The starting design is an antibody Fv that sits against the C-terminal helix of its target, a DUF1871 family protein from Acidiphilium.

Target sequence: MTTDNEAISRLRKTVSDILWNDWDPIGISSFSNARDEYDAYVIPICRLLAARPDQAAIYDELVHLAQDIIGLDTVDADSTSKAARKLYLLTV

Starting design: VH: QVQLQESGPGLVKPSETLSLTCTVSGGLSSSNHWSWIRQPPGKGLEWIGYIDYSGRTDYNPSLRSRVTISVDTSKNQFSLKLSSVTAADTAVYYCARVEVDIDEASFTLDIWGQGTMVTVSS VL: DIQMTQSPSSLSASVGDRVTITCQASQDIYDYLNWYQQKPGKAPKLLIYDASNLQTGVPSRFSGSGSGTDFTFTISSLQPEDIATYYCQQTLERHLTFGLGTKVDIK

Modelled complex:
Amino acid sequence: MTTDNEAISRLRKTVSDILWNDWDPIGISSFSNARDEYDAYVIPICRLLAARPDQAAIYDELVHLAQDIIGLDTVDADSTSKAARKLYLLTV
Amino acid sequence: QVQLQESGPGLVKPSETLSLTCTVSGGLSSSNHWSWIRQPPGKGLEWIGYIDYSGRTDYNPSLRSRVTISVDTSKNQFSLKLSSVTAADTAVYYCARVEVDIDEASFTLDIWGQGTMVTVSS
Amino acid sequence: DIQMTQSPSSLSASVGDRVTITCQASQDIYDYLNWYQQKPGKAPKLLIYDASNLQTGVPSRFSGSGSGTDFTFTISSLQPEDIATYYCQQTLERHLTFGLGTKVDIK
Repeated sequence: MTTDNEAISRLRKTVSDILWNDWDPIGISSFSNARDEYDAYVIPICRLLAARPDQAAIYDELVHLAQDIIGLDTVDADSTSKAARKLYLLTV
Repeated sequence: QVQLQESGPGLVKPSETLSLTCTVSGGLSSSNHWSWIRQPPGKGLEWIGYIDYSGRTDYNPSLRSRVTISVDTSKNQFSLKLSSVTAADTAVYYCARVEVDIDEASFTLDIWGQGTMVTVSS
Repeated sequence: DIQMTQSPSSLSASVGDRVTITCQASQDIYDYLNWYQQKPGKAPKLLIYDASNLQTGVPSRFSGSGSGTDFTFTISSLQPEDIATYYCQQTLERHLTFGLGTKVDIK
């Protein structure tokens, strides 16, 4: 019940919300029963953010997750750029 | 309404430390950052750095070695110390609120103090 | 560091004129650019954020456009109270940089 634990939980929830609402590379955010689809990426992204990367590095990681891990042929640059921006601002 | 007011000595001797305080009427919101900016006479704006509520700082790399920004949440104040000053540090010093809005994806200096002139002279 | 180049450094225009100021970034900054107004003897004031969004309370004669490296700030009909220096600022990176400013005077 430390201030650090509360901050980590808030960060994870905020990252989860951004991945679902803004990124959503599969295009399934209208289906609430799929809400956990991107949960596996939350902790890895929080670790990336702890290094205070630039926005381009965050963008590249989201593309990697979409193309190499999820297996998508193409990625919507606008939604990925928006998600990367919001994630970057969490580190400011 | 949030208002910012700079205070501190207007005259500082070369090699000494410039020290300023910004008092935030309406309180230091934990969701904002707090920044110092300076402007030499007749010249443009130079960002010095900002601090968040928890004390984490980001500094202009060109000033990093001489700058310390700190926050005193009990007094609703944040401060600037600039060490080893020279005449080149003569400027109007402003404090400002940094608004970072995750939902709007915006990053602004939305409220400024009136500024205080600091002259570095023997 | 991202460098911001403003043009012109100064201009004089008549009341009612359309005034255009440009800002060029040394790299792609998407639309992460703000515009500030500084009237003589006063602190800067935020006018426009993220290239084109008008801050609350700012008159509609002020506008901004552009993305990438090239940005434009426009006053559609210059008023006497618009005498000021105007600054652009990039916010792509956490260490902020301002343009050198454009001084606008009335003829």

Residues are numbered sequentially along each chain. All structures and binding effects here are computed, not measured, and may be mistaken.

Heavy-chain Val100, Ile102 and Phe107, in CDR-H3, gather around target Leu89. Heavy-chain His33, Tyr50 and Phe107 meet target Val92, and His33 hydrogen-bonds to its backbone. Target Arg52 forms a salt bridge with heavy-chain Asp58 but also lies near two positive charges, heavy-chain Arg56 and light-chain Arg94. The latter hydrogen-bonds to target Tyr88 and Thr91, while light-chain Tyr32 and Thr91 hold target Arg85. Each mutant is made from the running best and compared with it.

Problem: What follows from heavy-chain Asp103Glu with light-chain His95Gln?

Solution: Predicted affinity is about unchanged, so neither is kept. Asp103 only grazes target Lys86, whereas the longer glutamate makes a salt bridge and a backbone hydrogen bond with it. Light-chain position 95 has no stable contact either way. Light-chain Arg94 loses its bond to the backbone of target Thr91, perhaps offsetting the gain.

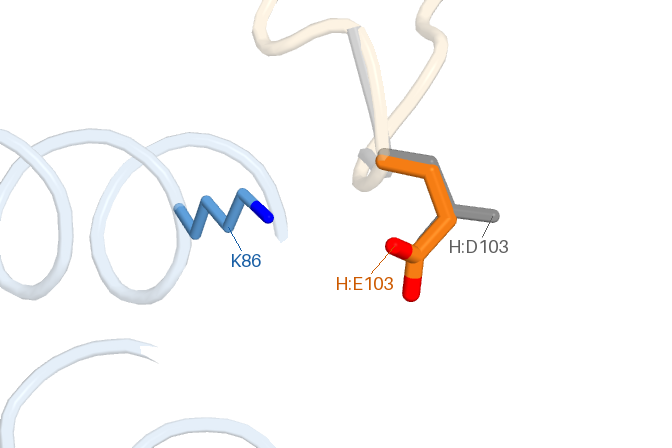
Heavy-chain Asp103Glu beside target Lys86, with the old side chain gray, the new one orange and target residues blue. These views use one predicted model apiece and draw its polar contacts as dashes; the text goes by what most predictions agree on, which may be fewer bonds.

Problem: How do light-chain Thr91Ser and Arg94Ser fare?

Solution: Predicted affinity decreases sharply. The original pair hydrogen-bonds to target Arg85, Tyr88 and Thr91, and serine is probably too short to replace the arginine. The mutant's pose is too uncertain to show what either serine does.

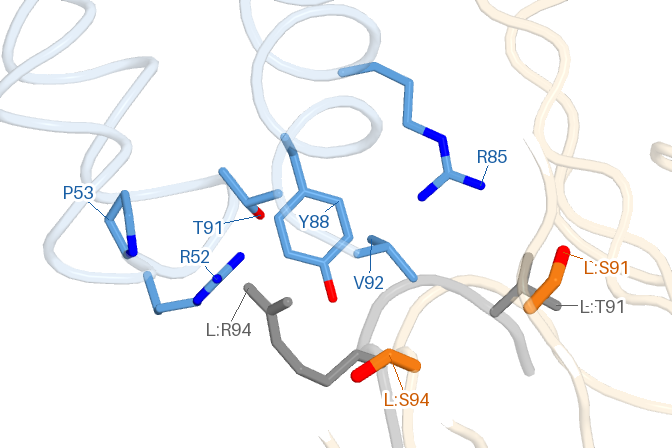
Light-chain Thr91Ser and Arg94Ser with target Arg52, Arg85, Tyr88 and Thr91.

Problem: What if heavy-chain Asp103Glu is paired with heavy-chain Ala105Gly?

Solution: Predicted affinity increases, making this the running best. Glu103 again pairs with target Lys86. Ala105 only brushes the helix, but Gly105 makes a backbone hydrogen bond to target Arg85, possibly because the loop can settle closer. Heavy-chain Ile102 loses packing against target Leu89 and Leu90. The first mutant hints that glycine matters, though neither substitution is tested alone.

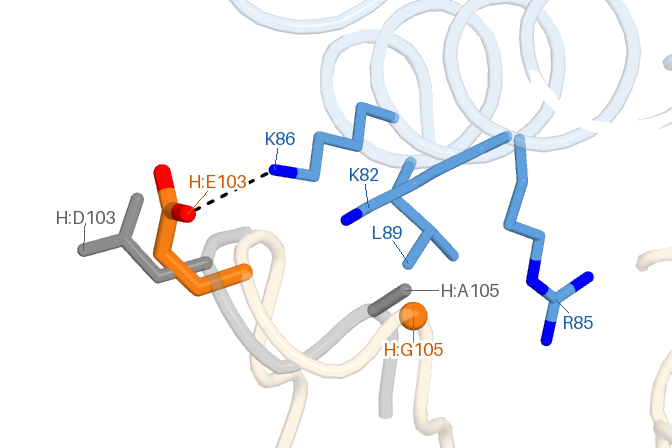
Heavy-chain Asp103Glu and Ala105Gly with target Lys82, Arg85, Lys86 and Leu89.

Problem: What is the effect of heavy-chain Glu103Phe and Ser106Arg?

Solution: The pair decreases predicted affinity. Phe103 makes a backbone hydrogen bond to target Lys86 but cannot form the salt bridge, a plausible cost. Arg106, like the serine, hardly reaches target Leu89.

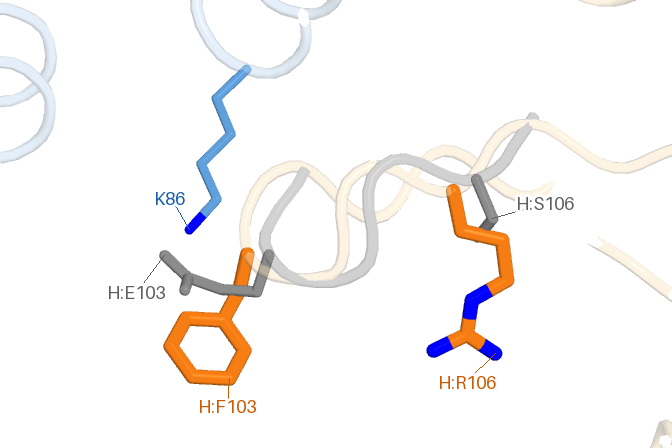
Heavy-chain Glu103Phe and Ser106Arg with target Lys86.

Problem: How does heavy-chain Gly105Ser with light-chain Arg94Leu compare?

Solution: There is a large decrease in predicted affinity. In the running best, light-chain Arg94 hydrogen-bonds to the backbones of target Arg52, Pro53 and Thr91, as well as to Tyr88 and the Thr91 side chain. Leucine has no polar tip and merely rests against target Val92. Ser105 also gives up the bond to target Arg85, so both may contribute.

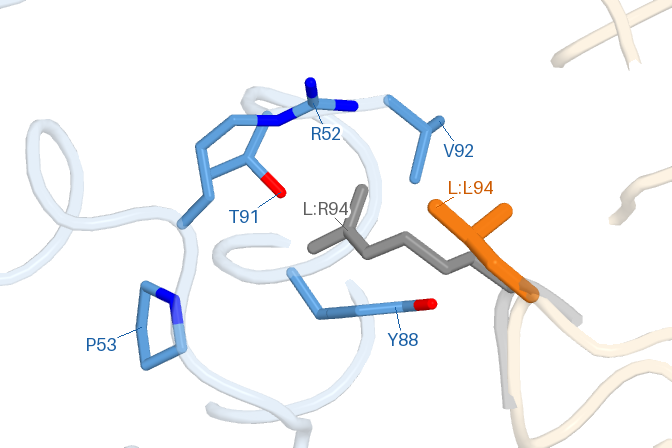
Light-chain Arg94Leu with target Arg52, Pro53, Tyr88, Thr91 and Val92.

Problem: What does heavy-chain Asp101Phe do?

Solution: Predicted affinity stays about level, and Asp101 remains. Both side chains only skim target Leu89, which probably explains why swapping an acid for a ring matters so little.

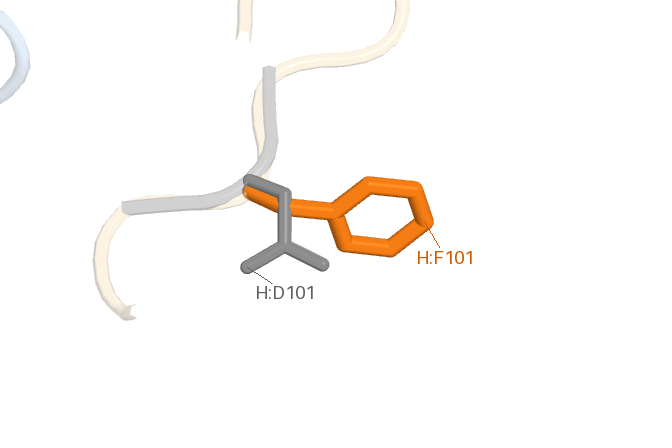
Heavy-chain Asp101Phe, with no target residue near enough to draw.

Problem: What happens with heavy-chain Arg56Lys and light-chain Arg94Met?

Solution: Predicted affinity decreases steeply. Lys56 stays beside target Arg52 and adds hydrogen bonds to the backbones of target Thr91 and Val92. Met94 packs against target Tyr88 and Val92, but of the arginine's hydrogen bonds only the backbone one to Tyr88 survives. A long, flexible side chain alone seems insufficient.

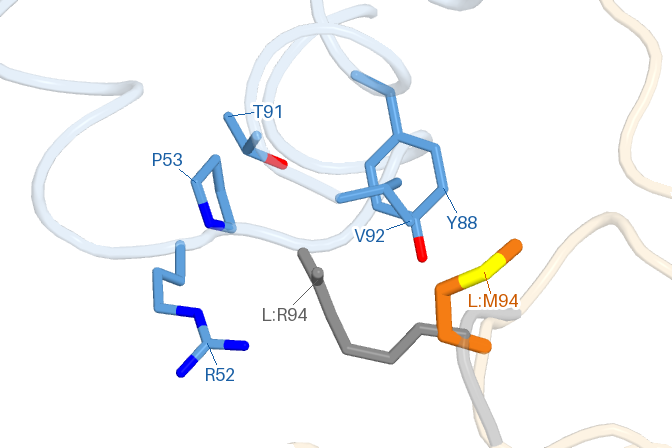
Light-chain Arg94Met with target Arg52, Pro53, Tyr88, Thr91 and Val92.

Problem: What comes of heavy-chain Val100Ile?

Solution: This substitution increases predicted affinity and joins the running best. Valine lies against target Leu89 and Val92, isoleucine against Leu89 alone. The extra carbon may fit that leucine more snugly, but the contacts do not explain the gain.

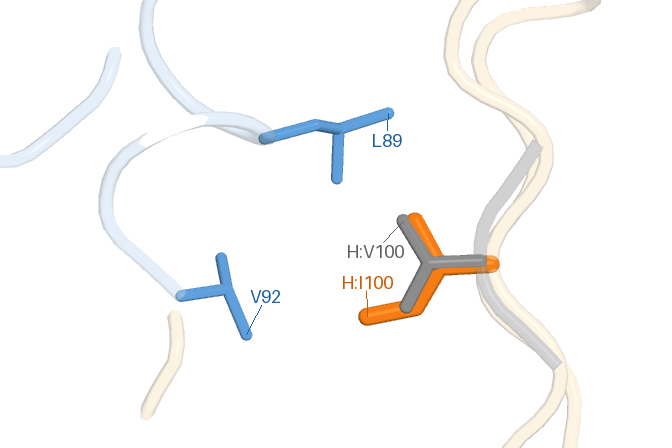
Heavy-chain Val100Ile with target Leu89 and Val92.

Problem: How do light-chain Tyr32Asn and Arg94Gln perform?

Solution: A large decrease in predicted affinity results. Asn32 keeps the tyrosine's contact with target Arg85 and adds a hydrogen bond. Gln94, although polar, only grazes target Arg52, Tyr88 and Val92, making the lost arginine network the likelier cause.

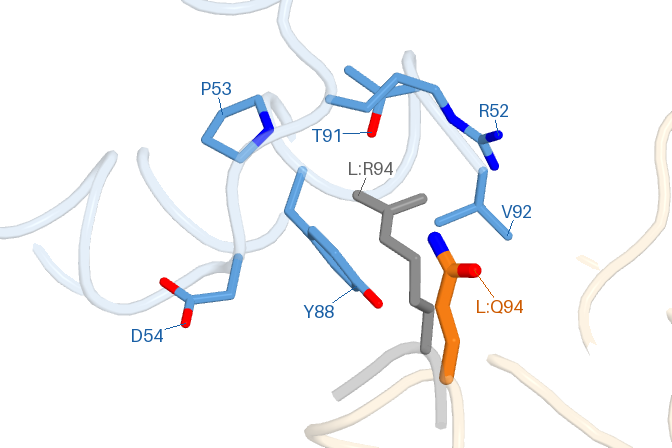
Light-chain Arg94Gln with target Arg52, Pro53, Tyr88 and Thr91.

Problem: What about heavy-chain Tyr50Asn with light-chain Arg94Thr?

Solution: Predicted affinity decreases greatly. Asn50 loses the tyrosine's faint contact with target Val92. Thr94 touches Val92 and keeps the backbone bond to target Tyr88, but none of the arginine's other hydrogen bonds. The salt bridge from heavy-chain Asp58 to target Arg52 also disappears.

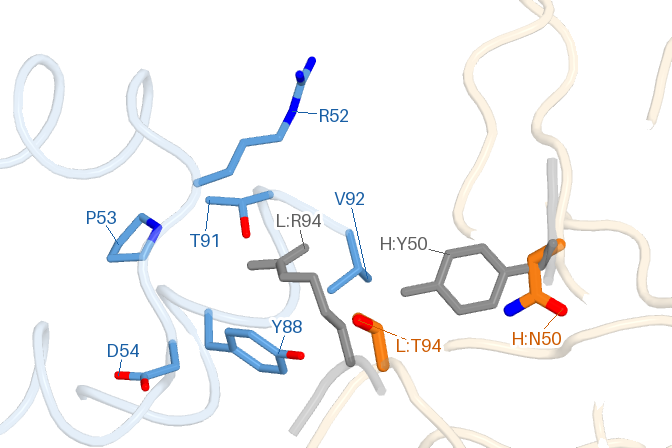
Heavy-chain Tyr50Asn and light-chain Arg94Thr with target Arg52, Tyr88, Thr91 and Val92.

Problem: What results from light-chain Leu92Phe and Glu93Asn?

Solution: Predicted affinity increases, and both enter the running best. Phe92 packs against target Gln55 as leucine does, but offers a broader, flatter face. Glu93 sits near the like charge of target Asp54, whereas neutral Asn93 lightly touches target Tyr88. Better packing, relieved repulsion or both could be responsible.

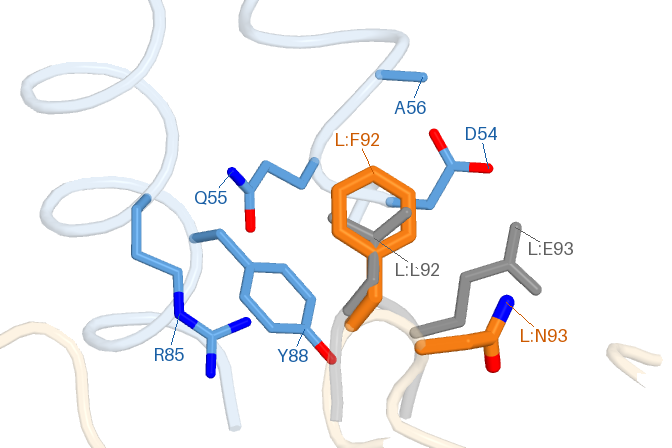
Light-chain Leu92Phe and Glu93Asn with target Asp54, Gln55 and Tyr88.

Problem: How does heavy-chain Gly105Lys with light-chain Tyr32Asp turn out?

Solution: Predicted affinity decreases. Lys105 keeps the backbone bond to target Arg85 and packs against target Lys82, Arg85 and Lys86, while Asp32 gains a salt bridge to Arg85. The added contacts do not explain the loss. A positive charge among three others may be costly, as may removing the tyrosine ring.

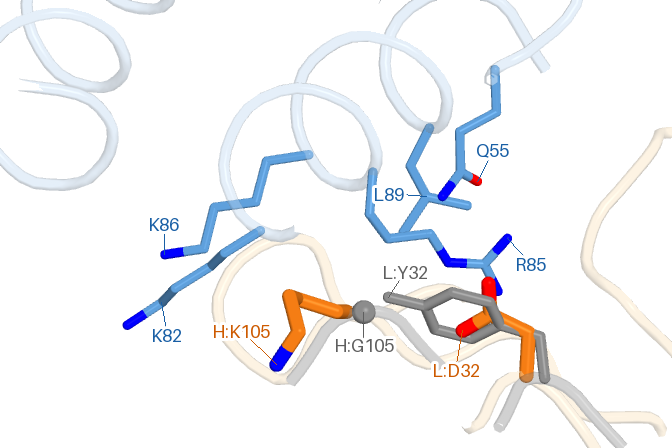
Heavy-chain Gly105Lys and light-chain Tyr32Asp with target Lys82, Arg85 and Lys86.

Problem: What do heavy-chain Gly105Leu and light-chain Thr91Asp bring?

Solution: They decrease predicted affinity. Leu105 keeps its backbone bond and packs against the same three basic target residues, so charge at 105 cannot explain both mutants, although bulk could. Asp91 turns the threonine's side-chain hydrogen bond to target Arg85 into a salt bridge, but light-chain Arg94 loses its bond to the backbone of target Thr91.

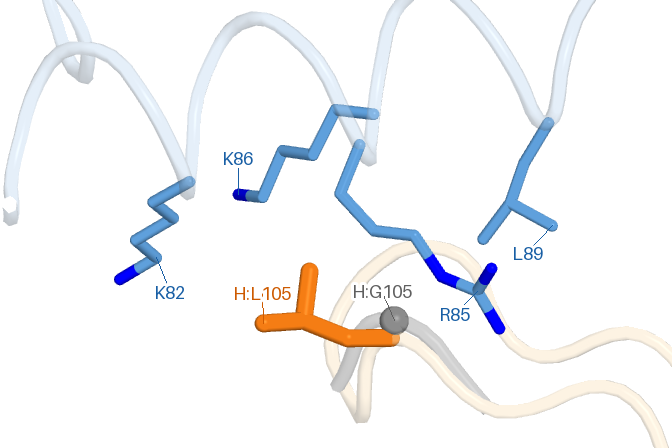
Heavy-chain Gly105Leu with target Lys82, Arg85, Lys86 and Leu89.

Problem: What is the outcome of heavy-chain Arg56Gln and light-chain Tyr30Gln?

Solution: Predicted affinity barely moves, and neither is carried forward. Gln56 still lies against target Arg52, now without a like charge. Gln30 trades packing on target Ser81 for a hydrogen bond to target Gln55. These effects may be small or may cancel.

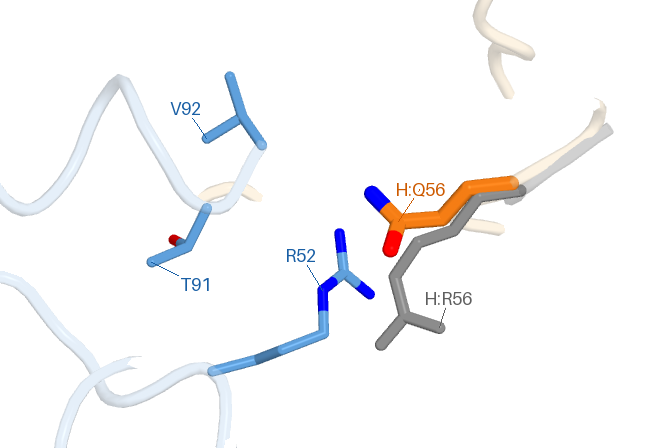
Heavy-chain Arg56Gln with target Arg52, Thr91 and Val92.

Problem: How do heavy-chain Ser106Trp and light-chain Phe92Leu compare?

Solution: Here predicted affinity decreases. Trp106 scarcely touches target Leu89, like the serine, and neighboring Phe107 stops packing against it. Leu92 still meets target Gln55 and adds a backbone bond to target Arg85. The result fits a preference for phenylalanine at light-chain 92, but the tryptophan could equally be the cause.

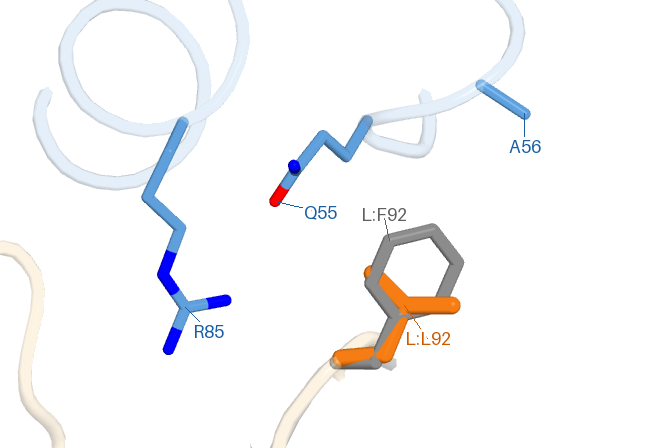
Light-chain Phe92Leu with target Gln55, Ala56 and Arg85.

Problem: What happens with heavy-chain Phe107Met and light-chain Arg94Tyr?

Solution: The decrease in predicted affinity is large. Phe107 covers target Leu89 and Val92, whereas methionine only brushes Arg85 and Leu89. Tyr94 packs against target Tyr88 but makes none of the arginine's hydrogen bonds. The salt bridges to target Arg52 and Lys86 also vanish, suggesting wider disruption.

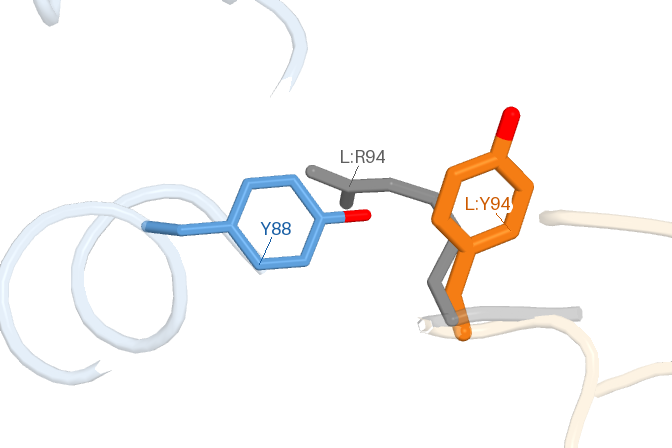
Light-chain Arg94Tyr with target Tyr88, the old binder laid onto the new pose.

Problem: What do heavy-chain Ile100Phe and Phe107Ile do together?

Solution: The exchange decreases predicted affinity. Phe100 now covers target Leu89 and Val92, while Ile107 retains only Leu89. Light-chain Thr91 loses its side-chain hydrogen bond to target Arg85. With the same side chains present, their placement seems to matter.

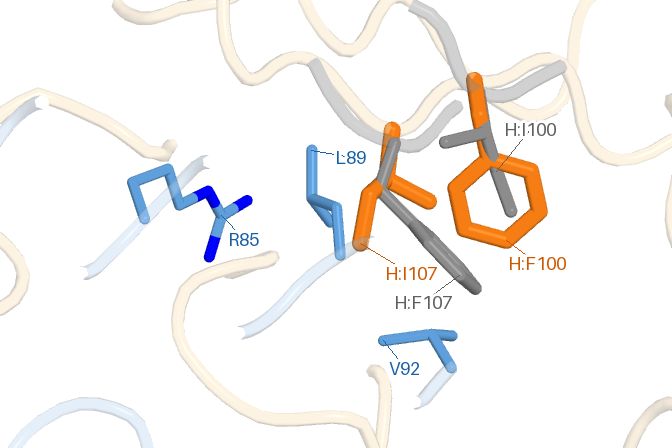
Heavy-chain Ile100Phe and Phe107Ile with target Arg85, Leu89 and Val92.

The overall best carries heavy-chain Val100Ile, Asp103Glu and Ala105Gly with light-chain Leu92Phe and Glu93Asn. Its predicted affinity is far above that of the start, and its interface is modelled with confidence.

Final design: VH: QVQLQESGPGLVKPSETLSLTCTVSGGLSSSNHWSWIRQPPGKGLEWIGYIDYSGRTDYNPSLRSRVTISVDTSKNQFSLKLSSVTAADTAVYYCARVEIDIEEGSFTLDIWGQGTMVTVSS VL: DIQMTQSPSSLSASVGDRVTITCQASQDIYDYLNWYQQKPGKAPKLLIYDASNLQTGVPSRFSGSGSGTDFTFTISSLQPEDIATYYCQQTFNRHLTFGLGTKVDIK

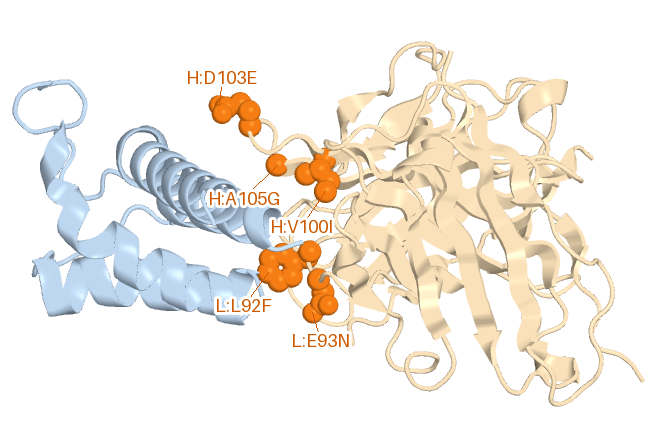
The final complex, with the target pale blue, the binder pale orange and side chains that differ from the start as orange spheres.

The predictions favor, above all, arginine at light-chain 94, hydrogen-bonding to target Arg52, Pro53, Tyr88 and Thr91 despite the nearby like charge. Every mutant replacing it suffers a large predicted loss, although each also carries a second substitution.

Against target Leu89 and Val92, they favor hydrophobic side chains: isoleucine at heavy-chain 100, the only gain traced to a single substitution, and phenylalanine at heavy-chain 107. Along the basic face of the helix, they favor glutamate at heavy-chain 103 for target Lys86, with glycine at heavy-chain 105, tyrosine at light-chain 32 and threonine at light-chain 91 around target Arg85. Near target Asp54 and Gln55, they favor phenylalanine at light-chain 92 paired with a neutral residue at 93. Heavy-chain His33 and Asp58, never varied, complete the contacts with target Val92 and Arg52.

On the evidence of paired substitutions, the predictions discourage bulk at heavy-chain 105 and 106, and show no benefit from acids placed beside target Arg85, even when a salt bridge forms.